Binding an iron-sulfur protein from Sporomusaceae

A surface that mixes charged groups, nonpolar side chains and exposed backbone poses a problem of exchange: a binder must displace water and give each buried group a suitable partner in return. The target here, an iron-sulfur protein from Sporomusaceae, presents such a surface to a minibinder of 92 residues. Every structure and outcome described is a computed prediction, not an experimental result.

Target sequence: MKRIWIDREKCLGCKSCELQCAIERDSVSKTLLGAVQETPKPMARVSVAGRTGRSFPLQCRQCQDAPCSRACPAGALQREPGTEVIFLDQAKCRGCWMCVMSCPFGVIVPSDTYKVAVKCDACIHREEPACVNACPTGALSQGDSADFQKILLKKRGRLALFALQNAEPGQVSLEFAGEDDKL

Starting binder: QTYTLTANYRFDKEKGLWRLSVVQRDSEGKSIEATLEVRPRVGDDGLEEFEVTMNLKDGRIFRFVIPFDVDDPKVSEKFYFVIYKRLRYILN

Modelled complex:
Amino acid sequence: MKRIWIDREKCLGCKSCELQCAIERDSVSKTLLGAVQETPKPMARVSVAGRTGRSFPLQCRQCQDAPCSRACPAGALQREPGTEVIFLDQAKCRGCWMCVMSCPFGVIVPSDTYKVAVKCDACIHREEPACVNACPTGALSQGDSADFQKILLKKRGRLALFALQNAEPGQVSLEFAGEDDKL
Amino acid sequence: QTYTLTANYRFDKEKGLWRLSVVQRDSEGKSIEATLEVRPRVGDDGLEEFEVTMNLKDGRIFRFVIPFDVDDPKVSEKFYFVIYKRLRYILN
Repeated sequence: MKRIWIDREKCLGCKSCELQCAIERDSVSKTLLGAVQETPKPMARVSVAGRTGRSFPLQCRQCQDAPCSRACPAGALQREPGTEVIFLDQAKCRGCWMCVMSCPFGVIVPSDTYKVAVKCDACIHREEPACVNACPTGALSQGDSADFQKILLKKRGRLALFALQNAEPGQVSLEFAGEDDKL
Repeated sequence: QTYTLTANYRFDKEKGLWRLSVVQRDSEGKSIEATLEVRPRVGDDGLEEFEVTMNLKDGRIFRFVIPFDVDDPKVSEKFYFVIYKRLRYILN
């Protein structure tokens, strides 16, 4: 199974992956200029999180034991037999949002326009995912890489330091505005 | 409408995870309480992530992952924003 790999250190935060994903997967016009003029605006299935200089794409990981598929009462989240990619059949979706809640990565999006969930399917109809193709630095890539092992080792060292730096007990209190009601 | 989230946290060195006691209240005083086990790791796709087990008082258990960047000074705020959204969804 092909997977999309993420190297956060290469991410520019440019959101080219979001734009091309939206164009490829949700736009009628299939062009950038047309897509920006559409109503409703086309939805991307990848989201760049973070701030300039500390950004990364949030991507569906095509889980082997997928919580979204297990949670769907309508059987809308199905594994494609040839590729083993999990796709969402919007015709079966009832808009209950169980998959949205169950995704460990928070990458399934409820659509108010269509009243169904929207999920990445790894662009199974393309040789290369639109997000990978759009990424100028290779922060999103497909397949394996010898560099991936080096990335893992470096990140594990930094994670160990992070845990040591944040070991002290404490308390936080935060306020959140309800404008997030659009979820 | 405004939500207040309060969390008490400590790091369990033996288990390698944070333990949190979380209370979230809405502006009408309706609240939800949870305990969390939060384990930092590097995922198979190379993302730094928190593995979260959220235990509600009614016995429901939710397991999810929150990606993060160890160098992000806002990592705590982003973590709690995800927890807030999850608890709000359950509360409603």

Each variant is made from the best design so far and compared with it. Mutated positions always belong to the binder.

The mutation L to E at position 47 leaves the predicted stability of the complex about unchanged. In the binder's fourth strand, leucine rests against target I6, R8 and R61. Glutamate keeps contact with I6 and R61 but forms no salt bridge, so its charge seems to earn little. Leucine stays.

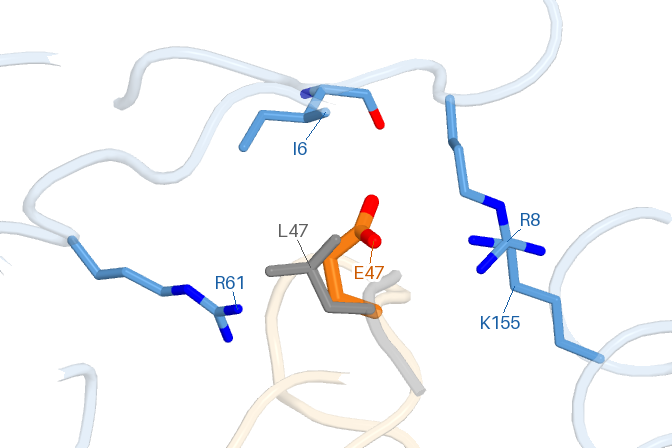
L to E at position 47 beside target I6, R8, R61 and K155, with the old side chain gray, the new one orange and target residues blue. Here and below, any dashes link polar atoms that lie close in one sampled model; some don't hold up in repeat predictions, and the text doesn't count them.

If I to V at position 66 goes ahead, the best design so far is expected to be roughly matched. This fifth-strand isoleucine only grazes target P104, and the shorter valine has no lasting target contact. There is apparently little to lose, and isoleucine remains.

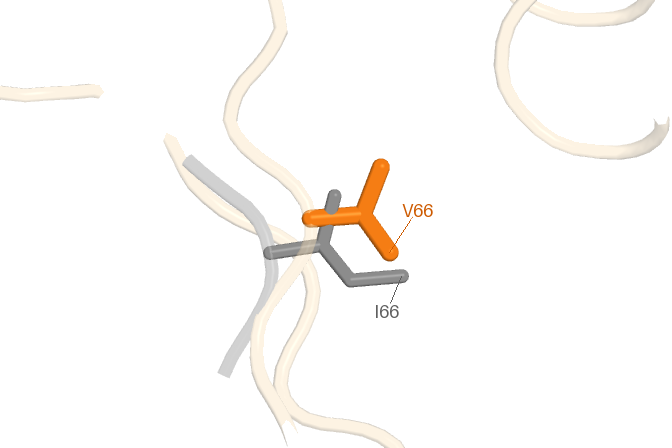
I to V at position 66, with no target residue near enough to draw.

For the modelled complex, V to L at position 65 is essentially affinity-neutral. Valine, also in the fifth strand, touches target P104 and F105 and makes a backbone hydrogen bond with P104. Leucine retains only F105, while binder V42 gains target L152, perhaps in compensation. Valine is kept.

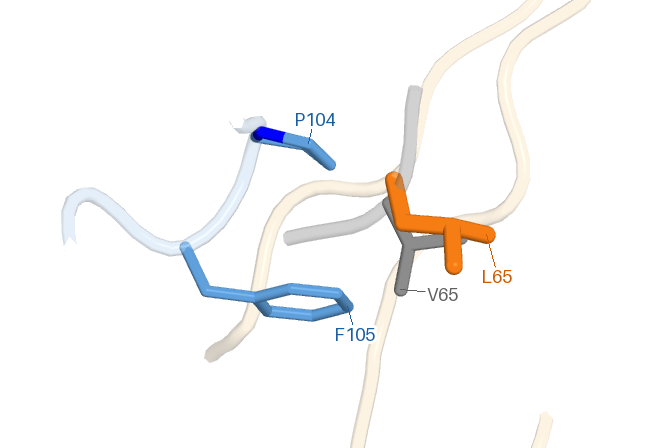
V to L at position 65 beside target P104 and F105.

Once T to L at position 4 and R to V at position 86 are in the sequence, predicted affinity is lower. First-strand T4 only brushes target S173, L174 and E175, whereas R86, in the helix, hydrogen-bonds to the backbone of target M101 and C103. A valine side chain cannot make those bonds, but the variant has no reliable modelled placement and neither mutation is tested alone, so the cause is uncertain. Both are dropped.

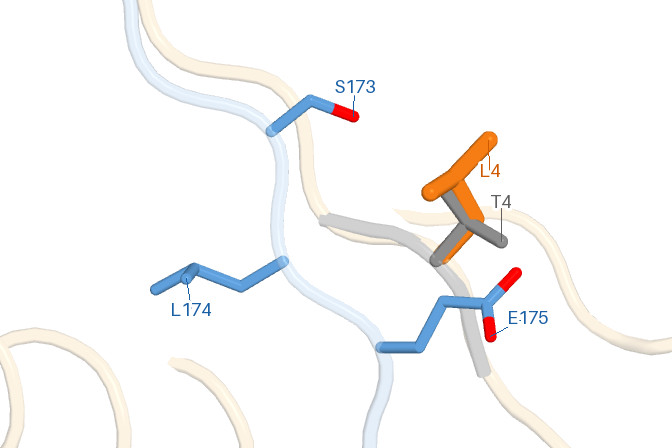
T to L at position 4 beside target S173, L174 and E175, with the variant laid onto the earlier design's pose.

The variant with V to I at position 42 is predicted to bind much like the best design so far. Third-strand valine lies against target K155 and R156, and isoleucine against K155 and L159. The binder shifts, its D45 trading a salt bridge with target R61 for one with R3. These exchanges appear to balance, and valine stays.

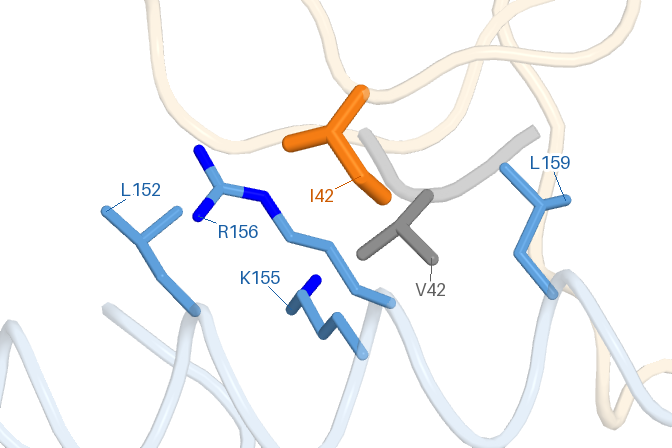
V to I at position 42 beside target L152, K155, R156 and L159.

Following K to R at position 78, the target is predicted to be bound far better. Lysine in the binder's helix scarcely reaches target G50, while arginine lies against target L183. Binder D72 also gains a salt bridge with target R54, and binder V42 a contact with target L152. The broad guanidinium surface and the new ion pair plausibly outweigh arginine's closeness to the positive target R51. The mutation is carried forward.

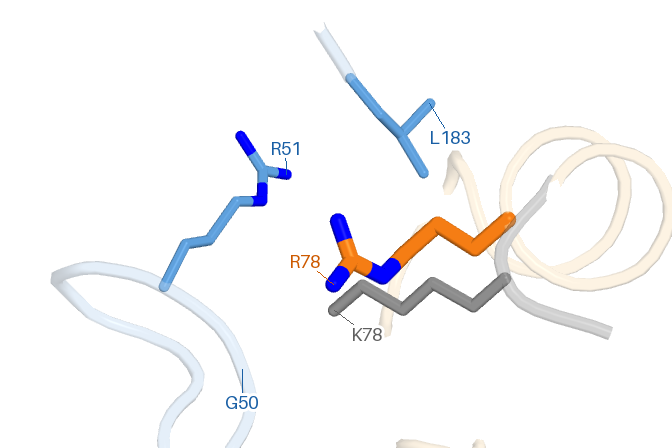
K to R at position 78 beside target G50, R51 and L183.

The mutation K to Q at position 74 leaves the computed complex about as stable as before. This loop lysine sits near the like charge of target R51, and glutamine substitutes a hydrogen bond to it. The exchange looks favorable, and the contacts do not explain the lack of gain. Lysine remains.

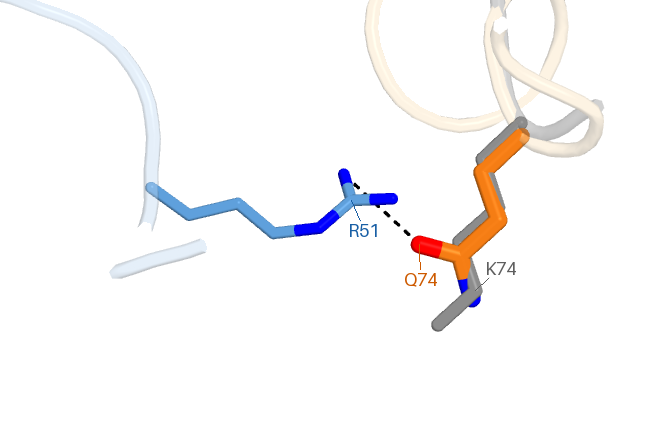
K to Q at position 74 beside target R51.

If V to L at position 65 and K to A at position 74 go ahead, the best design so far remains the better predicted binder. Leucine gives up the backbone bond to target P104 and contact with F105, meeting target D65 instead. Alanine removes the charge near target R51 but makes no stable contact. Leucine was tolerated in the starting design, so the cost may lie in alanine, the pairing or the changed background. Neither is kept.

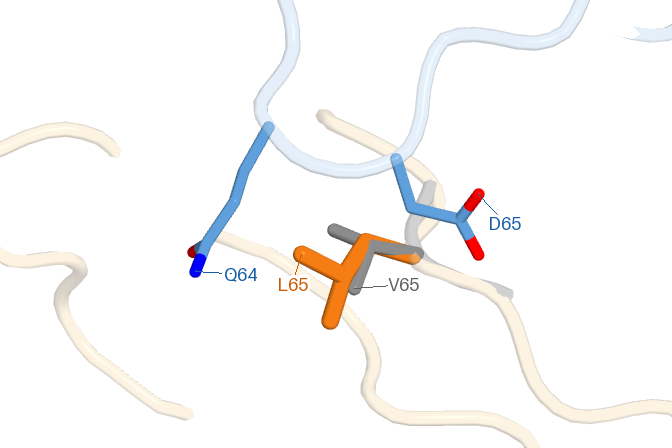
V to L at position 65 beside target Q64 and D65, with the old binder laid onto the new pose.

For the modelled complex, T to F at position 6 with D to Q at position 45 is affinity-enhancing. In the first strand, phenylalanine leans on target S173, replacing threonine's hydrogen bond there and its contact with Q171. In the loop, glutamine loses aspartate's salt bridge to target R61, keeps the backbone pairing with I6, and adds hydrogen bonds to target Q59, R61 and the backbone of I4. A longer amide that both donates and accepts may suit this polar patch, although the credit cannot be divided. Both mutations are carried forward.

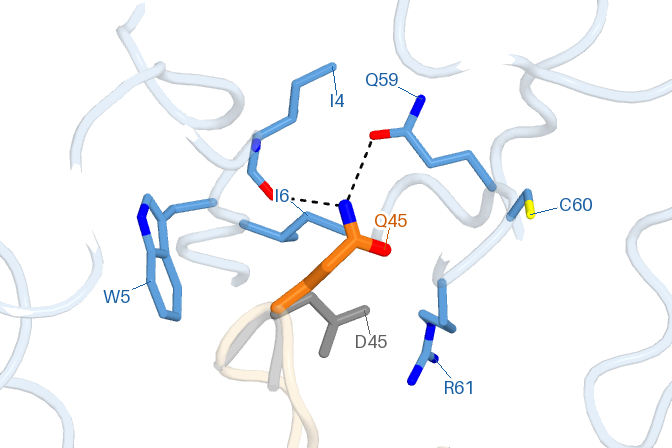
D to Q at position 45 beside target I4, I6, Q59 and R61.

Once S to K at position 76 is in the sequence, predicted affinity is higher. Serine in the helix has no persistent target partner. Lysine lies along target N166 and hydrogen-bonds to it, suggesting that reach matters here. Binder E48 and F64 also gain contact with target R8 and P104, respectively. Lysine is adopted.

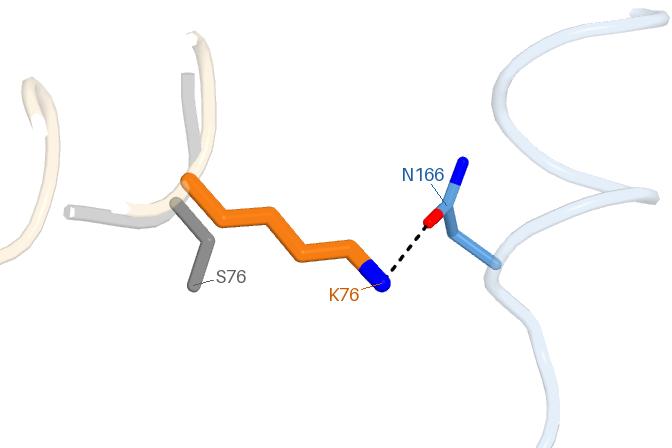
S to K at position 76 beside target N166.

The variant with D to F at position 44 is a far weaker predicted binder. The loop aspartate only skims target R3, W5 and R61, and phenylalanine only W5, so direct contacts hardly explain so large a loss. Aspartate may support the loop's shape or complement the nearby positive charge, and it stays.

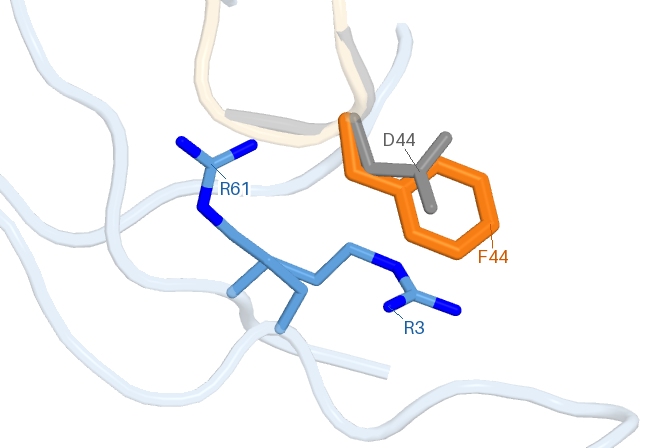
D to F at position 44 beside target R3 and R61.

Following E to R at position 48, the target is expected to be bound far worse. Fourth-strand glutamate forms salt bridges with target R8 and K155. Arginine pairs with target E9 but brings positive charge close to K155 and R158, and binder Q45 loses hydrogen bonds to target I6, Q59 and R61. Repulsion probably unsettles the neighboring loop as well. Glutamate is retained.

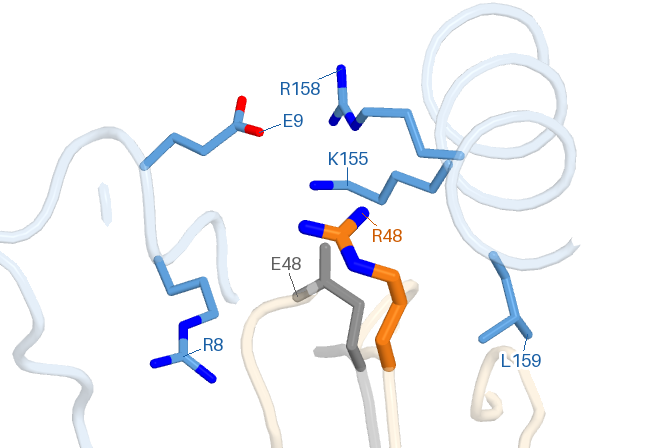
E to R at position 48 beside target R8, E9, K155 and R158.

The mutation A to L at position 7 is predicted to destabilize the complex greatly. Alanine in the first strand pairs its backbone with target V172. A bulkier side chain might obstruct that pairing, but the variant cannot be placed with confidence, so this is conjecture. Alanine stays.

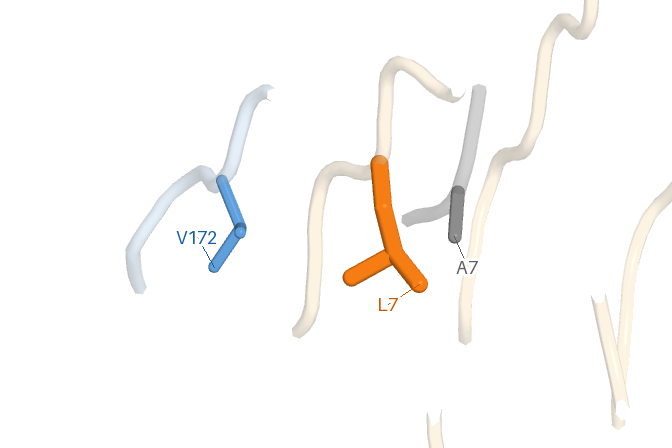
A to L at position 7 beside target V172.

If Y to T at position 9 and G to S at position 46 go ahead, the best design so far keeps the predicted advantage. Threonine preserves the first strand's backbone bond to target G170 but loses tyrosine's packing across P169, G170 and Q171. Serine, in the fourth strand, adds contact with target W5 and K155 and a hydrogen bond to the backbone of I6, while binder D71 loses its salt bridge to target R8. Either the missing ring or crowding at the former glycine could be responsible. Both mutations are dropped.

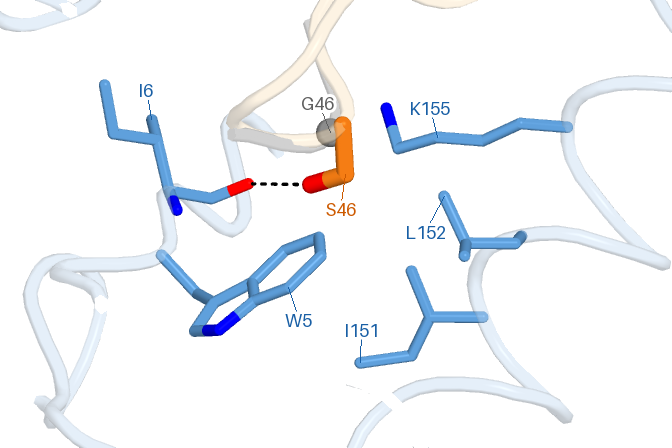
G to S at position 46 beside target W5, I6, I151, L152 and K155.

For the modelled complex, Y to F at position 3 is roughly affinity-neutral. Both first-strand residues pair with the backbone of target F176 and touch G178, so the hydroxyl seems dispensable. Tyrosine remains.

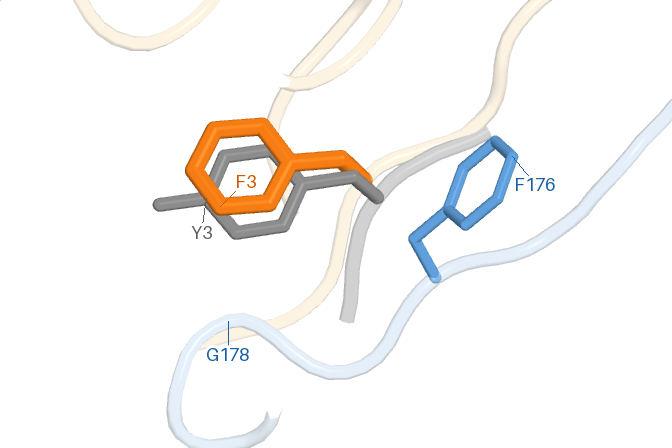
Y to F at position 3 beside target F176 and G178.

Once D to E at position 71 is in the sequence, computed affinity is lower. The loop aspartate forms salt bridges with target R8 and R158, and its backbone hydrogen-bonds to target R54. Glutamate holds only R158. Since the charge is the same, the extra methylene probably spoils the geometry. Aspartate is kept.

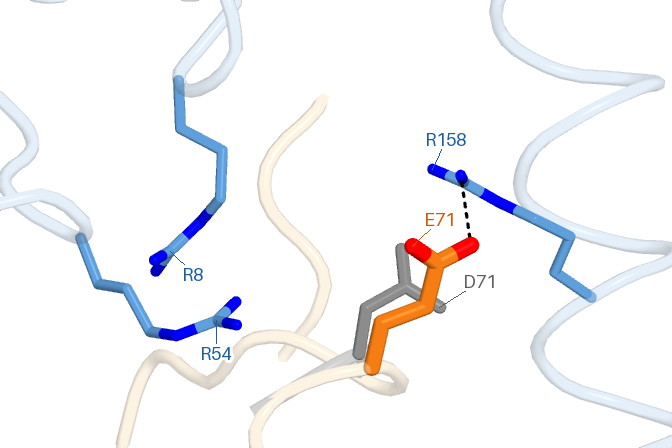
D to E at position 71 beside target R8, R54 and R158.

The variant with V to I at position 42, now in the updated binder, is about equal to the best design so far in predicted binding. Isoleucine keeps target K155 and R156 and adds L152 and L159. Wider contact with this target helix brings no evident benefit, and valine stays.

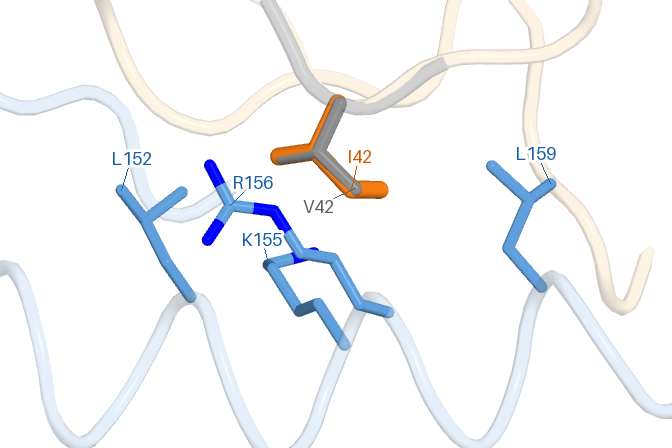
V to I at position 42 beside target L152, K155, R156 and L159.

The best design overall carries T to F at position 6, D to Q at position 45, S to K at position 76 and K to R at position 78. Its interface is confidently modelled, and it is predicted to bind far better than the start.

Final binder: QTYTLFANYRFDKEKGLWRLSVVQRDSEGKSIEATLEVRPRVGDQGLEEFEVTMNLKDGRIFRFVIPFDVDDPKVKERFYFVIYKRLRYILN

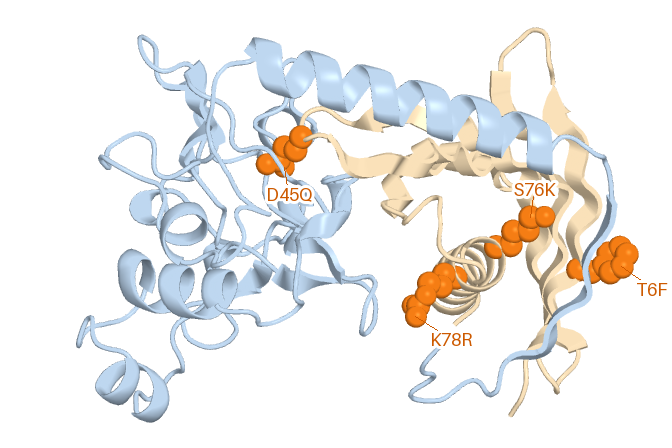
The final complex, with the target pale blue, the binder pale orange and side chains that differ from the start as orange spheres.

The predictions favor a binder whose first strand pairs, through positions 3, 5, 7 and 9, with the backbone of target F176, L174, V172 and G170, with a small side chain at 7 and possibly a ring at 9. Nonpolar binder residues W18, F50, F68, V70 and V75 gather around target F162, while binder V65 and P67 cover target P104, F105, F56 and L58.

Around these contacts, the models favor glutamate at 48 and the shorter aspartate at 71, facing target R8, K155 and R158. They prefer long side chains on the helix, with lysine at 76 reaching target N166 and arginine at 78 reaching target L183, and they favor glutamine at 45 and phenylalanine at 6 as a pair. Conservative changes at 3, 42 and 66 offer little. The changes they most disfavor are leucine's bulk at 7, an aromatic ring in place of aspartate at 44, and positive charge at 48.